The target is a hydrogenase expression/formation protein from Gammaproteobacteria.

Target sequence: MSALIDRLTTEQGYPVAKLDTIDDLVAANDFLVLFFTNDPARCPESNDVAVILPELQWAFQNRFQVAVVDRESEQALKKRYPFNQWPALVVLQRGIPLEVISRVRDWAEYRAILEPLLVAGSQSEQPISNTRLS

Starting minibinder: SNEENREYFRTLFLFLLRDDSGVEEKYGHLIEKIADKFLEKYKDEESRRAQARAFLGNPEKLIKFVEEKAKQ

A model of the two together, with the target as the first chain:
């Protein structure tokens, strides 16, 4: 496996999400981000996401937990939390998928996607008319 | 661990430079050297983390660092 992905669990201390542990992780964390990596040899963008995840969590004041999806559990967990492209970050609130972020994005884009999900004032009923207010 | 730190910062810098293709095209081949110089300048984990976060908040700071170290 990739050394950069391995650091997420060995140094950063992120839990591993498995089919038999996912319910406990969801129960323990209001916001949980599942990181689906695929094989980093075939999906090298997973290394880029692995590098920015701890910084992204820091930028949001640890308001979400990250779990790295176990490679053997990826197919089963993808059925439960679907996405179309690798790598993927699946953002859950109390187990409910709020957003899927597939592929590597720009730093500003990650923050723009996550900010309304994690800020209590984020409303789907405030559409384009307030796009420049944030 | 030092090799892991080099890989981490090489990857982070390439990620940040991807948004400015002119800088990546010009200095991407030197990125391993630049990561090494970063680790030489910032010797502890706290200073490295603080500087990496400064680059995340203002990519122009990374560009200036890259340009400076590419000339050394």
């Amino acid at each position: 496996m990739s050394a950069l992905i391995d650091r997420l669990t060995t140094e950063q201390g992120y839990p591993v999400a498995k089919l038999d542990t996912i319910d406990d992780l969801v129960a323990a964390n209001d916001f949980l981000v599942l990181f689906f990596t695929n094989d980093p040899a075939r999906c090298p963008e997973s290394n880029d996401v692995a590098v920015i995840l701890p910084e992204l969590q820091w930028a949001f004041q640890n308001r979400f937990q990250v779990a790295v999806v176990d490679r053997e559990s990826e197919q089963a967990l993808k059925k439960r939390y679907p996405f179309n492209q690798w790598p993927a970050l699946v953002v859950l609130q109390r187990g409910i998928p709020l957003e899927v972020i597939s592929r590597v994005r720009d730093w500003a884009e990650y923050r723009a996607i996550l900010e309304p999900l994690l800020v209590a004032g984020s409303q789907s009923e405030q559409p384009i008319s307030n796009t420049r207010l944030s | 661990s030092n090799e892991e730190n080099r890989e981490y910062f090489r990857t982070l810098f390439l990620f940040l430079l991807r948004d400015d293709s002119g800088v990546e095209e010009k200095y991407g081949h030197l990125i391993e050297k630049i990561a090494d110089k970063f680790l030489e300048k910032y010797k502890d984990e706290e200073s490295r983390r603080a500087q990496a976060r400064a680059f995340l908040g203002n990519p122009e700071k990374l560009i200036k660092f890259v340009e400076e170290k590419a000339k050394q």

Every gain, loss and unchanged result below is computed rather than measured, as are the structures.

The first candidate, Phe15Val + Arg18Glu, gives a large predicted loss. In the parent sequence, Phe15 reaches from binder helix 1 into a hydrophobic patch formed by target Ile52, Val104, Trp107 and Tyr110. Valine retains only Ile52 from that group. Glu18 gives up a salt bridge to target Asp48 and puts negative charge near target Asp106. Poorer filling and repulsion could both contribute.

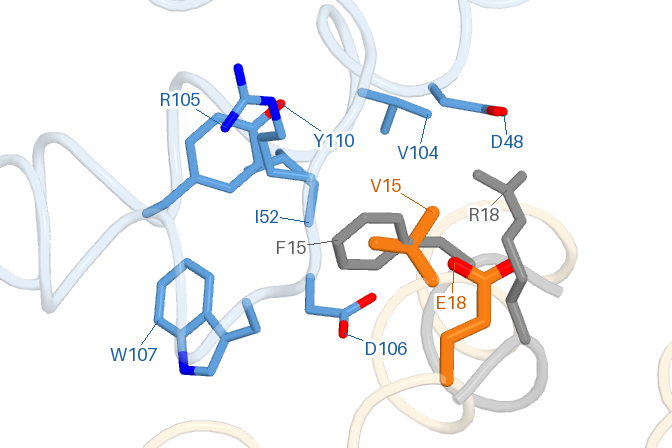
Phe15Val + Arg18Glu near target Asp48, Ile52, Asp106 and Trp107, with old side chains in gray, new ones in orange and target residues in blue. Dashes in these pictures mark polar contacts in a single prediction; a bond that most other predictions lack is treated as absent in the text.

Asn5Phe is computed to be strongly unfavorable. The binder's Asn5, on helix 1, only grazes target Arg7, and with phenylalanine there the complex cannot be modelled reliably. A bulky ring may suit this polar edge poorly, but such a faint original contact doesn't explain the size of the effect.

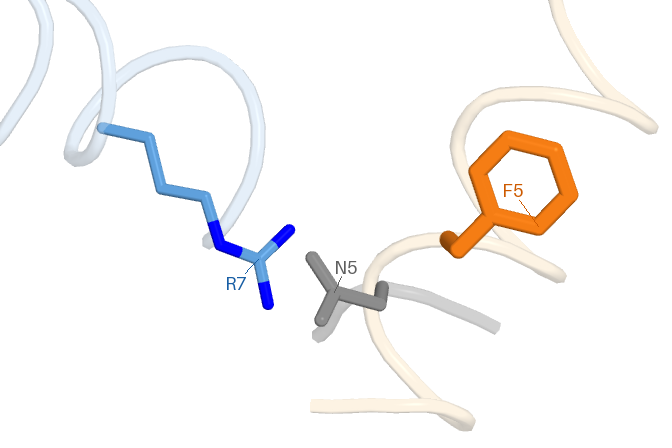
Asn5Phe beside target Arg7.

With Asn5Gln + Arg18Ile, the design is expected to be a weaker binder. Neither new side chain keeps a consistent hold on the target, so the light touch on target Arg7 and the salt bridge to target Asp48 both disappear. Removing positive charge beside an acidic patch may matter, though its effect can't be separated from the swap at position 5.

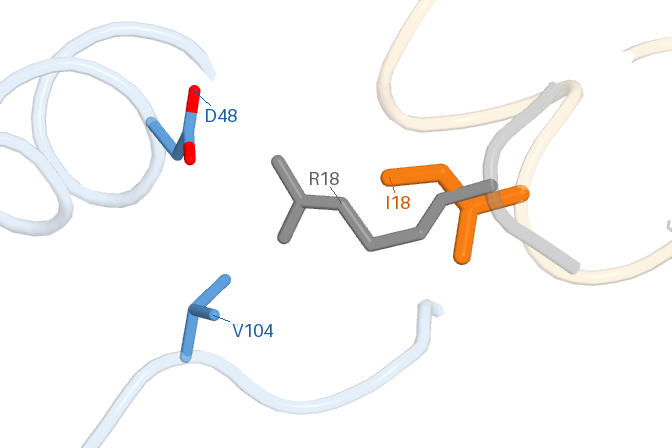
Arg18Ile with target Asp48 and Val104.

Thr11Ser + Leu12Val brings a large predicted loss. Both swaps shorten side chains on helix 1. Thr11 rests against target Leu4, Asp48 and Val51, whereas serine reaches only Val51. Val12 still meets target Val51, but binder Glu7 loses touch with target Leu4. The likely cost is looser packing over this largely nonpolar stretch.

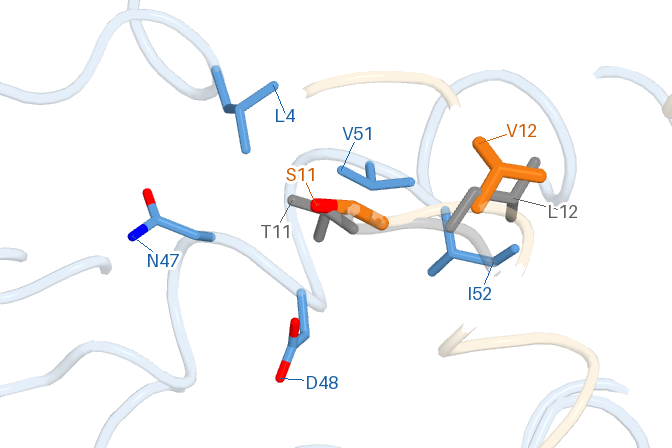
Thr11Ser + Leu12Val facing target Leu4, Asp48 and Val51.

Arg18Lys is computed to be about neutral, and the parent sequence stays. Lysine keeps the positive charge but only brushes target Asp48, where arginine forms a salt bridge. This suggests that the bridge itself is dispensable, at least while a cation remains nearby.

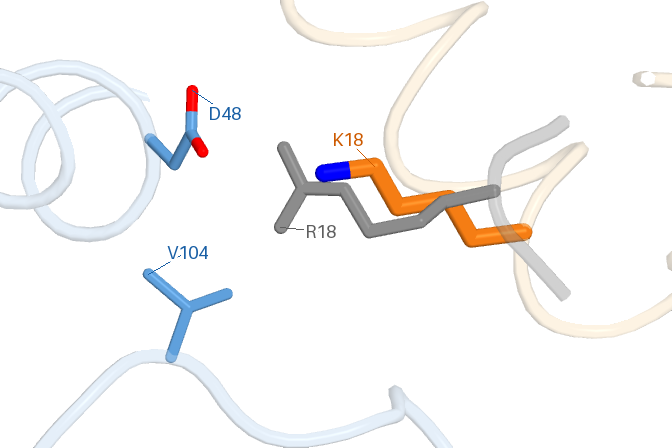
Arg18Lys with target Asp48 and Val104.

For Leu56Ala, the prediction is a much weaker binder. Leu56, on binder helix 4, lies against target Glu55 and Trp107, and the alanine version has no dependable placement on the target. A methyl group is presumably too small to replace leucine's packing against the indole ring.

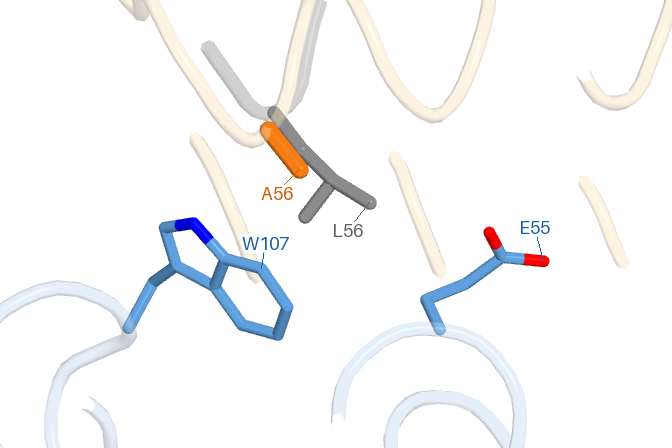
Leu56Ala next to target Glu55 and Trp107.

The candidate Glu7Lys + Leu56Met is computed to be highly unfavorable. Lys7 touches target Leu4 just as the glutamate does, and Met56 keeps target Glu55 and Trp107 while adding Trp58. Elsewhere, binder Phe15 trades target Val104 for Asp106. These contacts don't readily explain the loss, and they show that touching more residues need not improve a design.

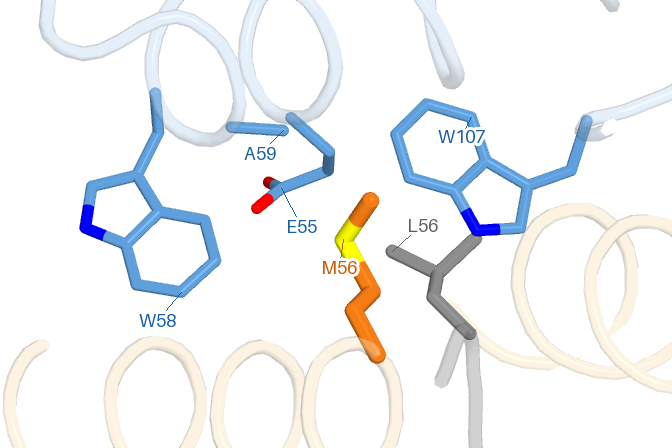
Leu56Met among target Glu55, Trp58 and Trp107.

Asn5Glu + Tyr8Ala comes out as a predicted loss. Tyr8, on helix 1, lies across target Leu4, Arg7 and Val51 and hydrogen bonds to the target's Glu55 and Val51 backbone. Alanine keeps only Leu4, and the binder shifts, pulling its Thr11 off target Val51. Glu5 does form a salt bridge with target Arg7, but that apparently fails to offset the lost packing.

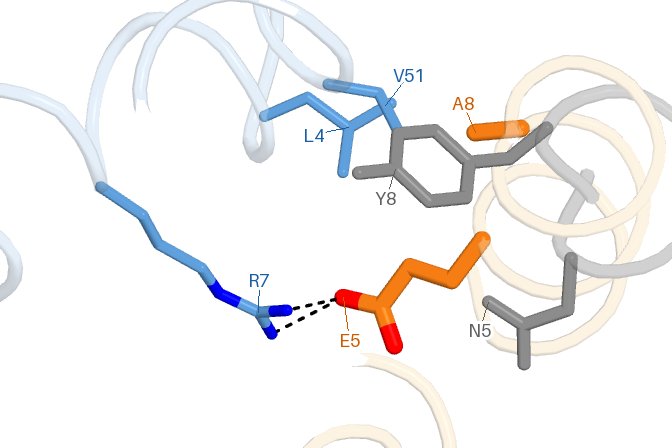
Asn5Glu + Tyr8Ala near target Leu4, Arg7 and Val51, with the old binder superimposed on the new pose.

A much weaker binder is expected from Tyr8Trp + Leu56Pro. No trustworthy arrangement emerges, so there are no new contacts to interpret. Proline lacks the backbone NH used in helical hydrogen bonding and may distort helix 4, while tryptophan may fit poorly in the tyrosine's place.

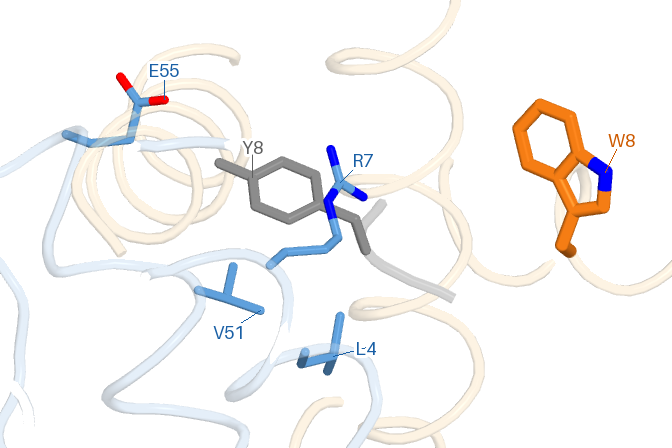
Tyr8Trp, overlaid on the parent's pose, with target Leu4, Arg7, Val51 and Glu55.

Tyr8Arg alone produces a large predicted loss. Arginine still reaches target Leu4 and Val51, but it loses the tyrosine's hydrogen bonds and sets a positive charge beside target Arg7. The binder also moves on the surface. Repulsion in place of a well-seated ring is a plausible cause.

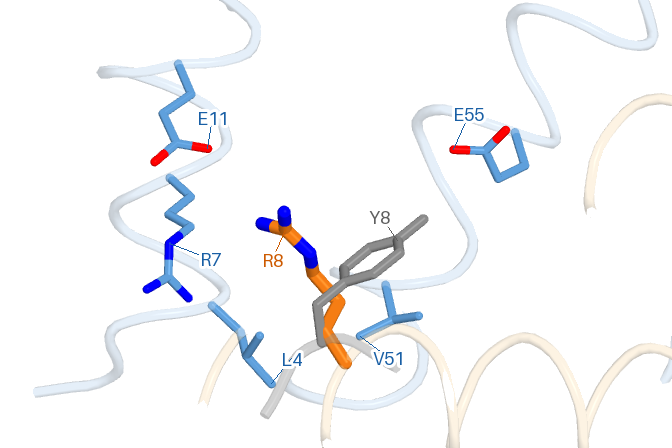
Tyr8Arg among target Leu4, Arg7, Val51 and Glu55.

Phe15Trp is computed to be favorable and becomes part of the parent sequence. Tryptophan keeps target Ile52, Trp107 and Tyr110, lets go of Val104, and adds a hydrogen bond to the backbone of target Arg105. The indole probably suits this site because it offers both a broad aromatic face for the hydrophobic patch and an NH donor for the adjoining loop, which phenylalanine lacks.

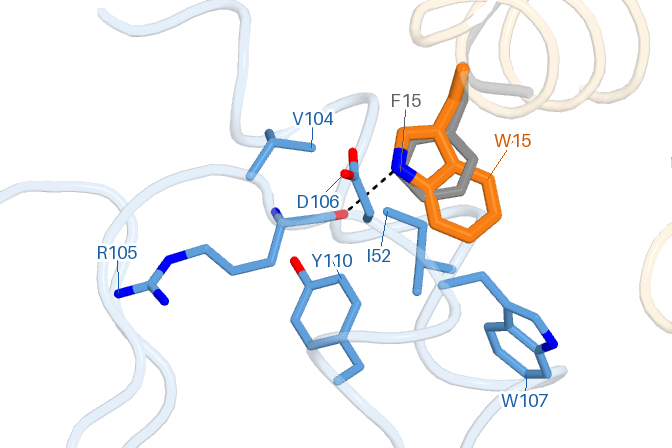
Phe15Trp with target Ile52, Arg105, Trp107 and Tyr110.

On this new parent, Arg53Leu + Leu56Lys is expected to bind much more weakly. Arg53, on helix 4, normally forms a salt bridge with target Glu55 and leans on target Trp58. The swaps remove that charge and put another where Leu56 meets target Trp107. This may mismatch both sites, although the modelled complex is too uncertain to show how.

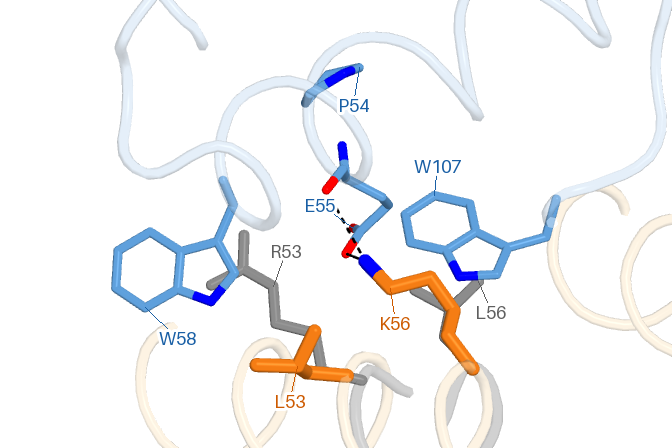
Arg53Leu + Leu56Lys near target Glu55, Trp58 and Trp107.

Leu12Gln + Leu56Ile is computed to be very unfavorable, again without a reliable binding geometry. Glutamine brings a polar amide to the position facing target Val51. Isoleucine stays hydrophobic but branches closer to the backbone, which could spoil the fit against target Trp107. Either swap, or both, could be responsible.

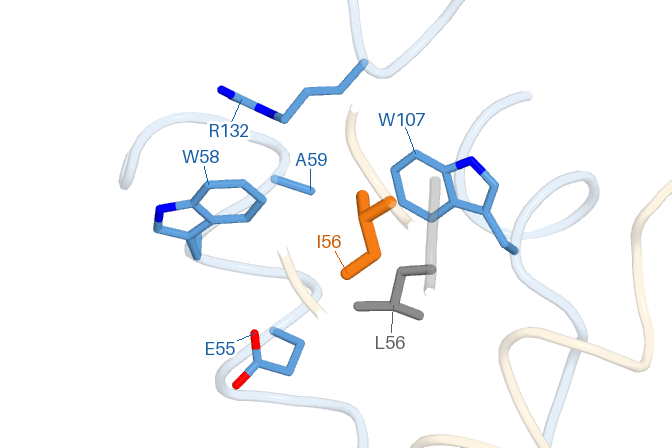
Leu56Ile with target Glu55, Trp58 and Trp107.

Asp19Arg + Asn58Asp yields a predicted gain, and both swaps are carried forward. Asp19, on helix 1, sits near the similarly charged target Asp106. Arginine makes only glancing contact there, so relief of repulsion seems likelier than a strong new interaction. Binder Trp15 also now rests against target Asp106. Position 58 lies in a binder loop with no lasting target contact before or after, but since the swaps come together, neither can take sole credit.

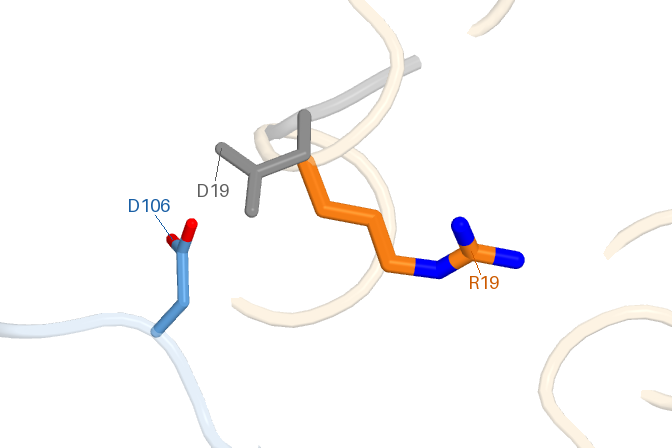
Asp19Arg beside target Asp106.

Against the updated parent, Tyr8Arg + Ile31Leu shows a large predicted loss. Arg8 again lands near target Arg7 and forfeits the hydrogen bond to the target's Val51 backbone, while binder Asn5 loses the hydrogen bond it makes to Arg7 in this parent. Position 31, on helix 3, has no stable target contact either way. The earlier single swap points to Arg8 as the likely main cause.

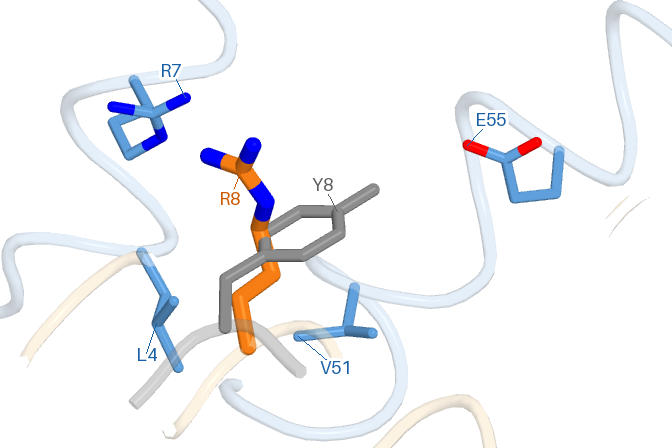
Tyr8Arg with target Leu4, Arg7, Val51 and Glu55.

Tyr8Leu + Leu12Phe leaves predicted binding essentially unchanged, so the parent sequence is kept. Leu8 touches only target Leu4, and Phe12 takes over the contact with target Val51. The tyrosine's hydrogen bond goes, as do those from binder Glu4 and Asn5 to target Arg7. A larger residue at 12 may compensate for a smaller one a helical turn away, though the contacts don't establish that.

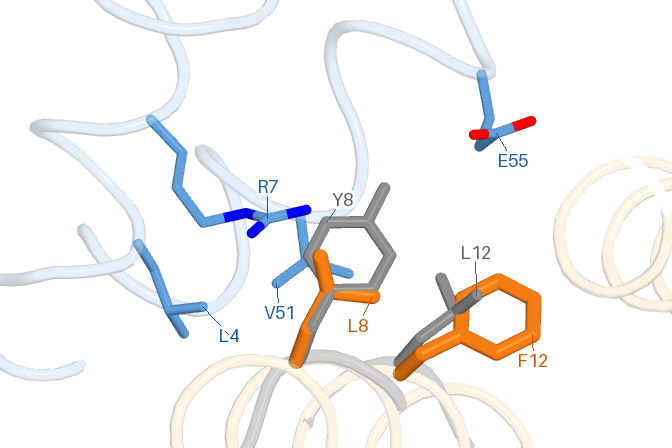
Tyr8Leu + Leu12Phe facing target Leu4, Arg7, Val51 and Glu55.

Trp15Phe + Arg49Asn is expected to be a far weaker binder. Phe15 contacts target Asp48, Ile52 and Val104, losing the tryptophan's contacts with Asp106, Trp107 and Tyr110 and its hydrogen bond to the Arg105 backbone. Binder position 49, on helix 4, only skims target Glu55 with either residue. The result agrees with the earlier preference for tryptophan, although Arg49Asn may add to the loss.

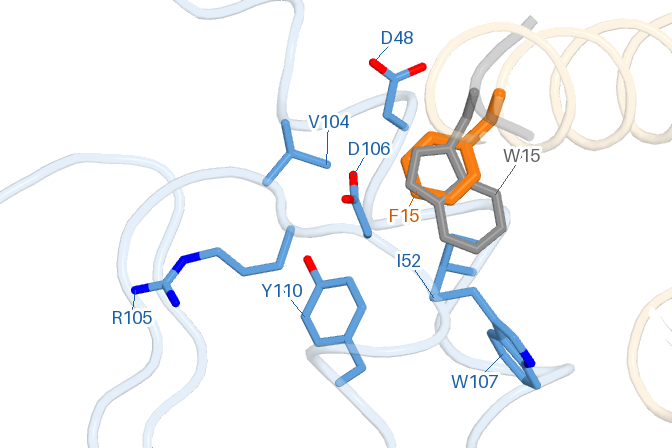
Trp15Phe among target Asp48, Ile52, Val104, Arg105, Trp107 and Tyr110.

The best design overall carries Phe15Trp + Asp19Arg + Asn58Asp. It shows a large predicted gain over the start, and its interface is modelled with confidence.

Final sequence: SNEENREYFRTLFLWLLRRDSGVEEKYGHLIEKIADKFLEKYKDEESRRAQARAFLGDPEKLIKFVEEKAKQ

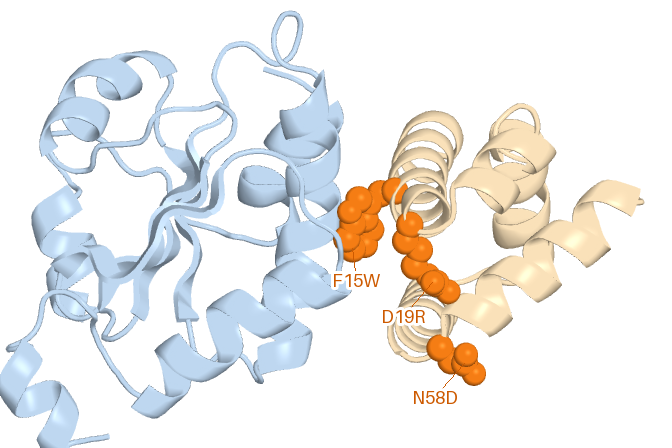
The final complex, with the target in pale blue, the binder in pale orange and the side chains from Phe15Trp + Asp19Arg + Asn58Asp as orange spheres.

For this target, the predictions favor an interface carried by binder helices 1 and 4. Position 15 does best with tryptophan, which covers target Ile52, Trp107 and Tyr110 and hydrogen bonds to the Arg105 backbone. Binder Tyr8, Thr11 and Leu12 supply uncharged bulk over target Leu4 and Val51, and Leu8 paired with Phe12 is a comparable alternative. On helix 4, the predictions favor keeping Leu56 against target Trp107 and Arg53 against target Glu55 and Trp58, although most of that evidence comes from paired swaps. Near the target's acidic Asp48 and Asp106, they lean toward positive side chains: arginine or lysine at binder position 18, and arginine at 19.

The changes to avoid, by the same predictions, are a positive charge at binder position 8, acidic residues at 18 or 19, phenylalanine at 5, and trimming the packing residues at 8, 11, 12, 15 or 56 without making up the lost bulk.